Substitutions in a minibinder against a Nocardia nova primase/polymerase domain protein

The target is the DNA primase/polymerase bifunctional N-terminal domain-containing protein from Nocardia nova.

Target sequence: MFERCHTAHEVAHVYRSLGFEVSCVFDRASLIAGLRVGAVCMPPDIGAAVRNLMNCVRPVHAPVFSSTYRSSKREWIFLVGPPWSPAVETHERQLAQAGVRLLVSGQRLWLPMSDNPIGWFWLEEPRGETLPSRTNVLEAARHVLRRRARVR

Starting minibinder: LPGLTPEQIAENRRRGRAVIARDGPDLTREEREEALSHFFWRMLDLGRPLTDDEMRALLEEARPHFERVRAQ

Co-folded model of the target and the binder:
């Protein structure tokens, strides 16, 4: 994805060529979470199950990167599009207890800067600005957690 | 998938496509795909295929969100 990039501005250009509104500040590419583009964070094992479940419903290209930015534990970060249902709010507390959270609108999301699997890297690279809805990702997460509770 | 047969899953998808064609001809391809996904999640919650009326209600609930996105 960034094989020819030598500067943060070149990395930001790659993201902009994919249609993302990216800021390059202090040599870091970032975006501001909002209606058009947001992020859902979750533990890696839940993230893997979510990807599998979403693909069982239908093949979906869901950009996902791995990060250790805000904790000693690795998280998977799904890029997500707009919501299409308010029903997700009724499960937000249960999701948060399992480590599944939607990034707050207006918060900055720092993006992977290289293809090296060190700290921050894409597991599924973005192809363009087409993203799964945050509703779809959060619903998949809710059902993954529901299935796990039933088995245990 | 718990409590559902492959036949029930297929029926929900067929019914969803028909409802979208009838009641949501103005939806984009992306909006149609999201609606079908939402019908699937609700089917899992209920343990049965959705009715036409339930699917129509979900489409109407989703329209303000689709329109907000289109306005951007």
């Amino acid at each position: 994805m960034f094989e020819r990039c030598h500067t943060a501005h070149e990395v930001a250009h790659v993201y902009r060529s994919l249609g993302f509104e990216v800021s390059c500040v202090f040599d870091r590419a970032s975006l501001i979470a909002g209606l058009r583009v947001g992020a859902v964070c979750m533990p890696p094992d839940i993230g893997a199950a979510v990807r599998n479940l979403m693909n069982c419903v239908r093949p979906v290209h869901a950009p996902v990167f791995s990060s250790t930015y805000r904790s000693s534990k690795r998280e998977w970060i799904f890029l997500v599009g707009p919501p299409w249902s308010p029903a997700v709010e009724t499960h937000e507390r249960q999701l948060a207890q399992a480590g599944v959270r939607l990034l707050v609108s207006g918060q900055r999301l720092w993006l992977p800067m290289s293809d090296n699997p060190i700290g921050w890297f894409w597991l599924e690279e973005p192809r363009g600005e087409t993203l799964p809805s945050r509703t779809n990702v959060l619903e998949a997460a809710r059902h993954v957690l529901r299935r796990r509770a039933r088995v245990r | 998938l718990p409590g559902l047969t492959p036949e029930q899953i297929a029926e929900n998808r067929r019914r969803g496509r028909a409802v979208i064609a009838r009641d949501g001809p103005d939806l984009t391809r992306e909006e149609r795909e999201e609606a079908l996904s939402h019908f699937f999640w609700r089917m899992l919650d209920l343990g049965r295929p959705l009715t036409d009326d339930e699917m129509r209600a979900l489409l109407e609930e989703a329209r303000p969100h689709f329109e907000r996105v289109r306005a951007q």

All structures and changes in binding described here are computational predictions, and none has been checked by experiment.

1. The starting binder is the first template, and with S37A and H38I in its second helix it ranks far lower. In the template, Ser37 lies at the edge of contact with target Val57, Arg58 and Asn136, while His38 rests against target Trp84 and hydrogen bonds to it. Both replacements remove polar groups, but the design has no reliable bound structure, and their effects cannot be separated.

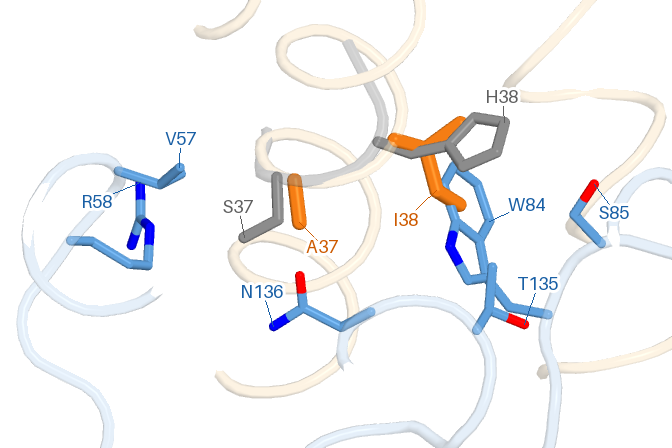
S37A and H38I overlaid on the template's pose, with old side chains gray, new ones orange, and target residues, including Val57, Arg58, Trp84 and Asn136, blue. Here and below, any dashes link polar atoms that lie close in one sampled model; a bond that most other predictions lack is treated as absent in the text.

2. R29D and R32K, also in helix 2, leave the ranking essentially unchanged. Neither position holds a lasting contact with the target before or after, which may explain why even a charge reversal is tolerated. Nearby, binder Glu34 gains contacts with target Trp84 and Asn136, and binder His38 loses its hydrogen bond. The template is kept.

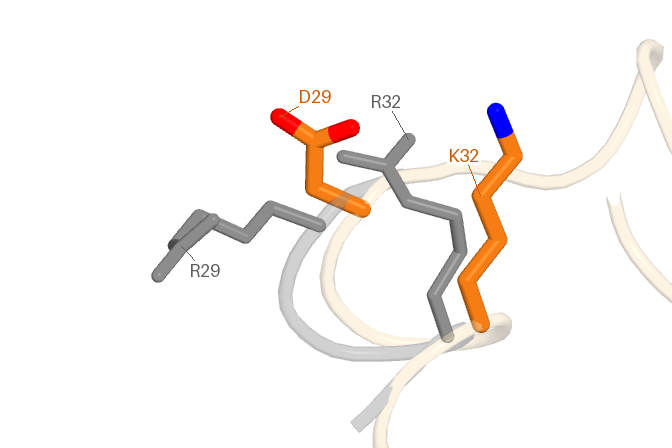
R29D and R32K, with no target residue near enough to draw.

3. H38F alone gives a predicted binder comparable to the template and is not adopted. Phenylalanine cannot make histidine's hydrogen bond to target Trp84, but it still lies against that residue and also touches target Ser85. In this setting the bond appears dispensable, or offset by the packing of the new ring.

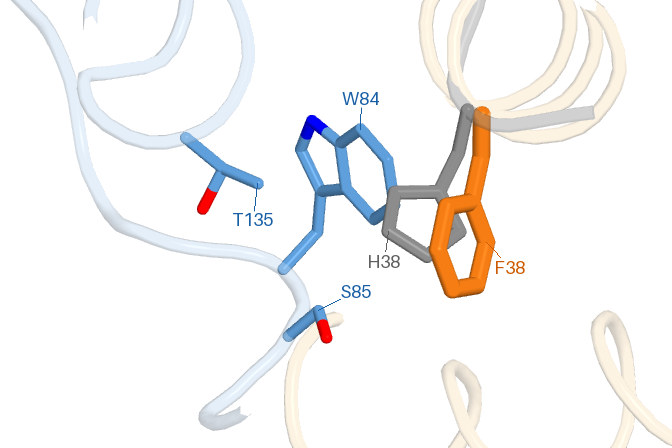
H38F beside target Trp84, Ser85 and Thr135.

4. With E30R in helix 2 and H65Y in helix 3, the modelled interface improves. Binder Glu30 only grazes target Thr130, whereas the longer arginine donates a hydrogen bond to the backbone of target Leu131. At binder position 65, histidine meets only Trp84, while tyrosine spreads across the target loop from Pro83 to Pro86. Binder Glu34 also trades a hydrogen bond to target Ser133 for bonds to Trp84 and Asn136, and binder His38 loses its own. Either substitution could account for the gain, and both enter the template.

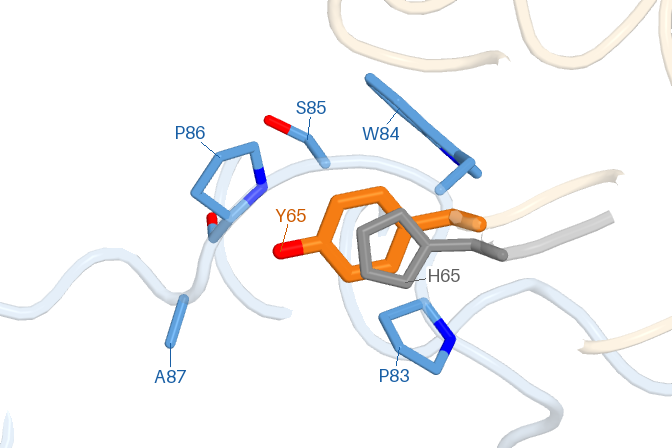
H65Y and the target loop from Pro83 to Ala87.

5. E34T with W41H makes a much poorer predicted binder. In the template, Glu34 hydrogen bonds to target Trp84 and Asn136. Binder Trp41, further along helix 2, bonds to the same asparagine and sits among target Leu53, Val57, Trp84, Glu139, Ala140 and His143. The smaller replacements probably cannot span these contacts, although the design cannot be placed with confidence and neither change is isolated.

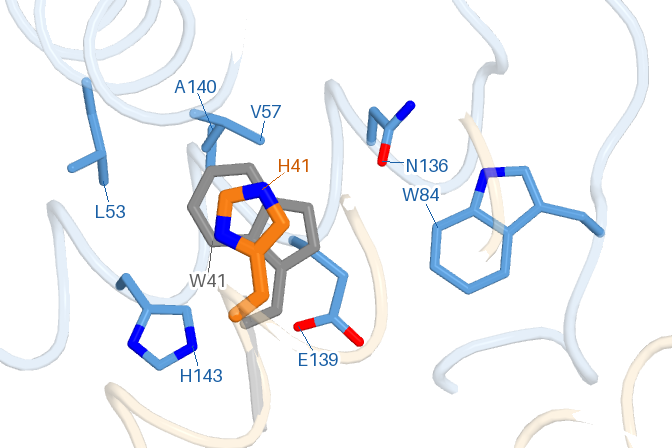
W41H overlaid on the template's pose, among target Leu53, Val57, Asn136, Glu139 and His143.

6. The design carrying R32K and E33K ranks higher and becomes the template. Binder position 32 remains out of steady contact. Position 33 gives up a salt bridge with target Arg58 and, as lysine, lies against target Val60, presumably through its hydrocarbon stem. Binder Arg30 and Glu34 gain packing against target Thr130 and Pro132, respectively. This suggests that a small resettling of helix 2 outweighs the lost salt bridge, the loss of binder Trp41's contacts with target Val57 and Trp84, and the approach of binder Arg13 to the like-charged Arg58.

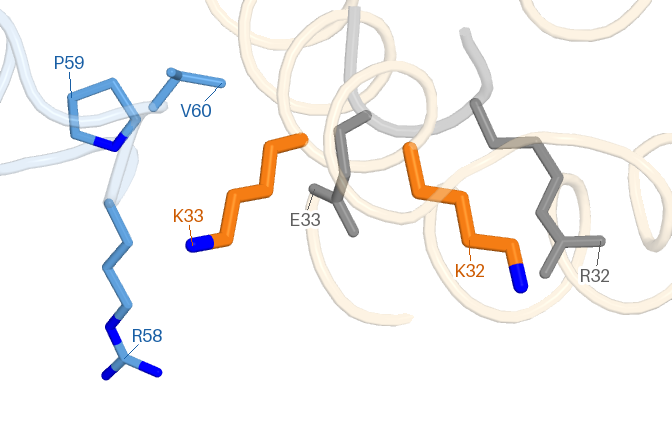
R32K and E33K, shown with target Arg58, Pro59 and Val60.

7. On introducing S37V, the modelled interface deteriorates sharply. In this template Ser37 touches target Val57 and hydrogen bonds to target Asn136. Valine contacts the asparagine but has no hydroxyl to offer it. Binder Lys33 also leaves target Val60, and binder Glu34 loses contacts with target Pro132 and Ser133, as though the branched side chain were nudging the helix out of place.

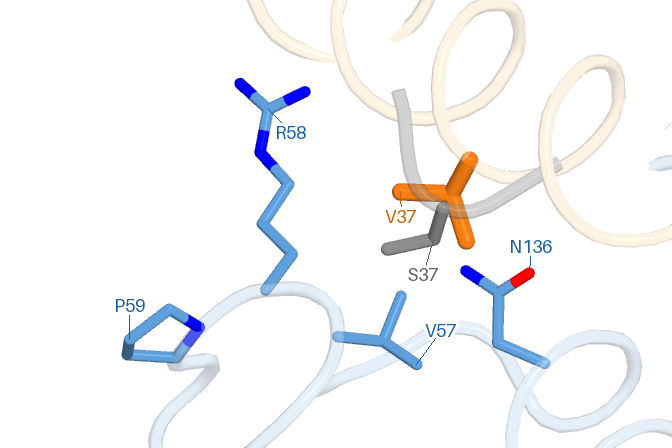
S37V with target Val57, Arg58, Pro59 and Asn136.

8. R30Q and S37N together rank far below the template. Binder Gln30 only brushes target Leu131, without arginine's backbone hydrogen bond or its contact with target Thr130. Binder Asn37, though polar, meets target Asn136 without reproducing serine's bond. Binder Lys33 and Glu34 again lose contacts, which hints at crowding at position 37, but either substitution may contribute.

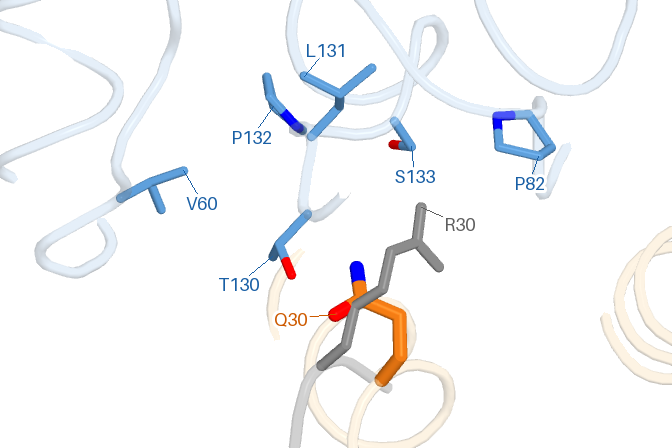
R30Q near target Thr130, Leu131, Pro132 and Ser133.

9. H38F, made on the current template, leaves predicted binding about level. The phenyl ring keeps the contact with target Trp84 and extends to target Thr135, Asn136 and Glu139, while binder Trp41 picks up target Met54. The wider contact brings no clear advantage, and the template retains histidine.

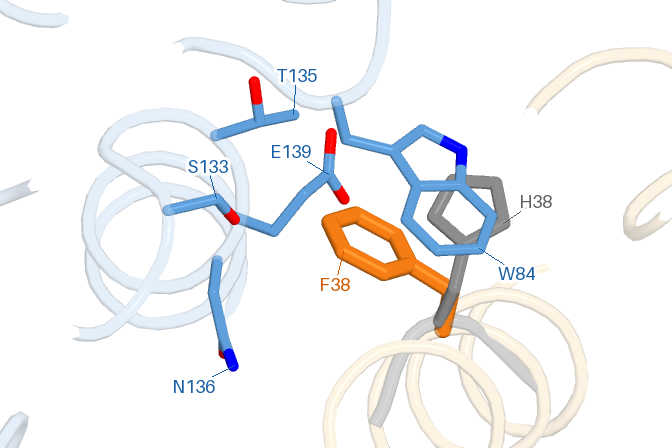
H38F among target Trp84, Thr135, Asn136 and Glu139.

10. Combining R42S in helix 2 with Q72E at the C terminus yields a far poorer predicted binder. The template's Arg42 forms a salt bridge with target Glu139, though it also lies near the like-charged target Arg142. Binder Gln72 only skims target Leu35 and Arg36. Loss of the salt bridge is a plausible cause, but the paired changes and the lack of a dependable bound structure leave this open.

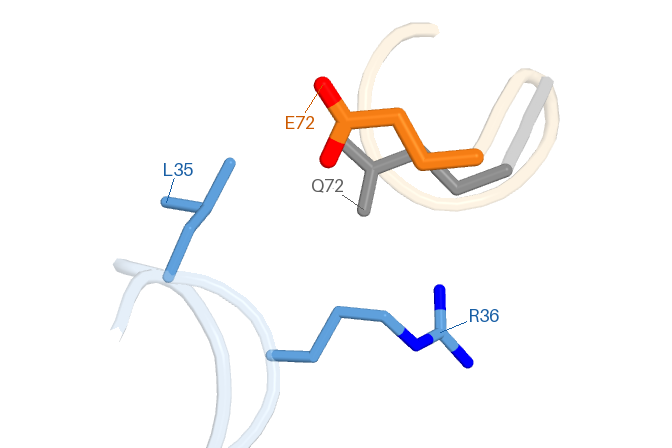
Q72E overlaid on the template's pose, near target Leu35 and Arg36.

11. Y65M improves the modelled interface and is carried into the template. Methionine keeps tyrosine's contacts with target Trp84, Ser85 and Pro86 and adds target Leu35, Pro82 and Pro83. A flexible, nonpolar chain probably follows this proline-rich surface more closely than a rigid ring does. Along helix 3, binder Glu61 and Arg68 now touch target Ser85 and Leu35, respectively, and in helix 2 Asp45 gains a hydrogen bond to target His143.

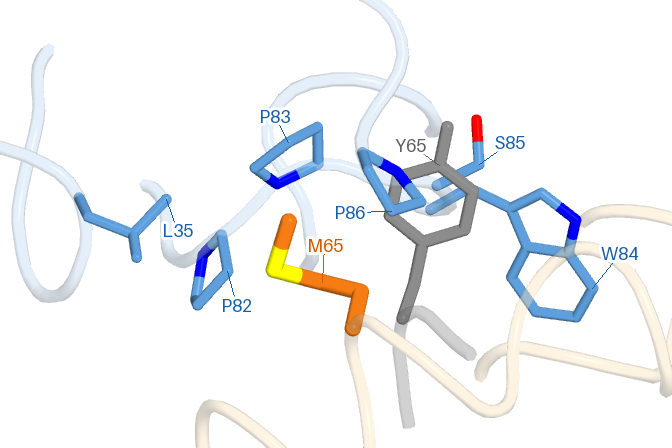
Y65M with target Leu35 and the loop from Pro82 to Pro86.

12. With S37L in helix 2 and L58M in helix 3, the design ranks much lower. Binder position 58 hardly reaches target Trp84 with either side chain. Binder Ser37 makes only light contact in this template, whereas leucine presses against target Val57 and Asn136. Meanwhile, binder Lys33 loses target Val60, and binder Asp45 loses its bond to target His143. Excess bulk at position 37 is the likelier cause, in keeping with the valine and asparagine designs.

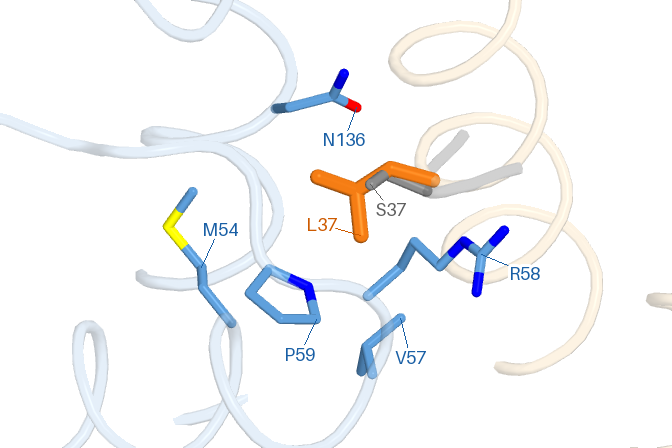
S37L near target Met54, Val57, Pro59 and Asn136.

13. K33E restores the starting residue, and the modelled interface deteriorates markedly. The glutamate moves from target Val60 back to target Arg58, without recovering the salt bridge. Binder Arg30 loses target Thr130, and binder Glu34 loses both target Pro132 and its bond to the backbone of Ser133. Because binder Lys32 stays in place, this reversal supports Lys33 as the source of the gain in design 6.

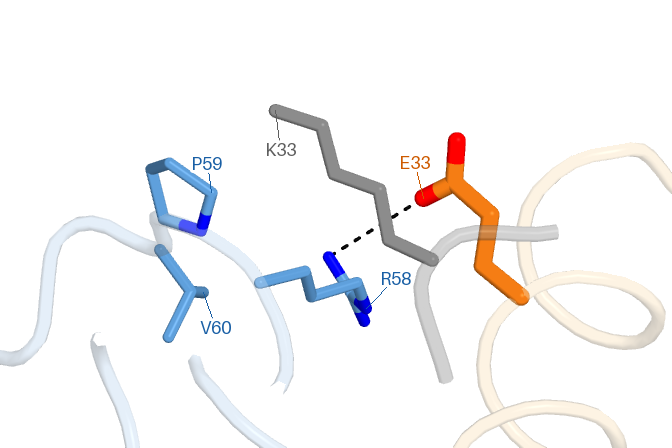
K33E beside target Arg58, Pro59 and Val60.

14. Pairing K33E with H38F also produces a much poorer predicted binder. Binder Glu33 scarcely reaches target Arg58, which instead forms a salt bridge with binder Glu34 and a hydrogen bond with binder Ser37. Binder Phe38 lies against target Trp84 and Ser85. The same contacts with target Thr130, Pro132 and Ser133 disappear as with K33E alone, and the new interactions evidently do not compensate.

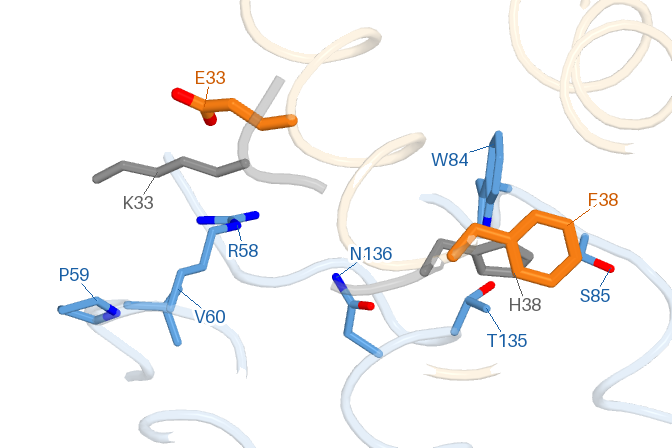
K33E and H38F with target Arg58, Val60, Trp84 and Ser85.

15. A35K and H38N place the design far lower in the ranking. In the template, Ala35 and His38 both sit against target Trp84. A long, charged lysine may not fit where alanine's methyl group does, and asparagine offers the tryptophan less surface than a ring. No trustworthy bound structure is obtained to distinguish these possibilities.

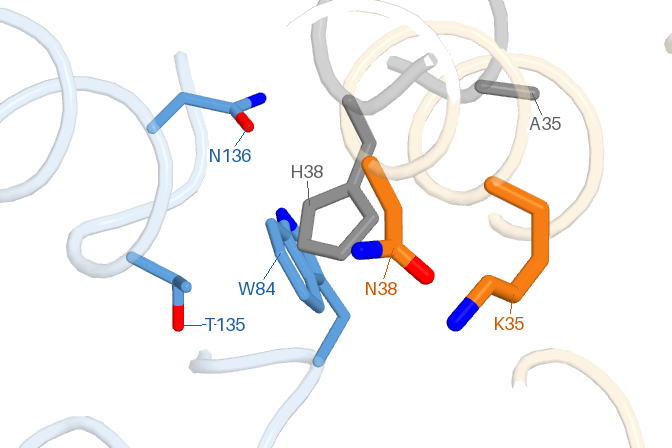
A35K and H38N overlaid on the template's pose, near target Trp84, Thr135 and Asn136.

16. H38F alone, now on the template containing Met65, ranks far lower. Phenylalanine still contacts target Trp84, but binder Arg30, Lys33 and Glu34 lose their packing against target Thr130, Val60 and Pro132, respectively. The local contacts do not explain why a substitution tolerated in designs 3 and 9 is costly here. Tolerance on one template need not transfer to another.

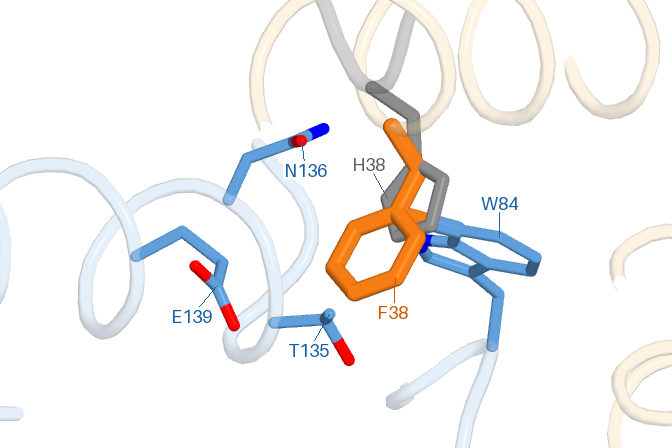
H38F with target Trp84, Thr135, Asn136 and Glu139.

Design 11 is the best overall. It differs from the start by E30R, R32K, E33K and H65M, ranks far higher, and has a confidently predicted interface.

Final sequence: LPGLTPEQIAENRRRGRAVIARDGPDLTRREKKEALSHFFWRMLDLGRPLTDDEMRALLEEARPMFERVRAQ

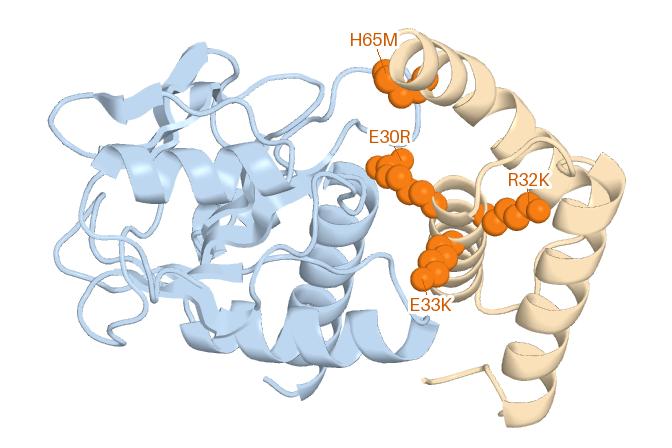
The final complex, with the target pale blue, the binder pale orange, and the side chains from E30R, R32K, E33K and H65M as orange spheres.

The predictions favor a binder that surrounds target Trp84, here with Glu34, Ala35 and His38 from helix 2 and Ala62, Met65 and Phe66 from helix 3. At binder position 65 they prefer flexible, nonpolar methionine, which covers the adjoining prolines and Leu35 of the target. Against the target's helices, the modelled interface rests on a large aromatic residue, binder Trp41, which also hydrogen bonds to target Asn136, and on an acid, binder Asp45, which pairs with target Arg142 and Arg146. Earlier in helix 2, the favored arrangement has Lys33 against target Val60, Glu34 bonded to target Ser133 and Asn136, and the long Arg30 reaching the backbone of target Leu131. Of these three, only the lysine is tested on its own.

The predictions disfavor glutamate at binder position 33, despite the nearby target arginine, and side chains larger than serine at position 37. Histidine is the safer choice at position 38, where phenylalanine is neutral at best. Binder Glu34, Ala35, Trp41 and Arg42 are also best retained, although the evidence for each comes from paired substitutions.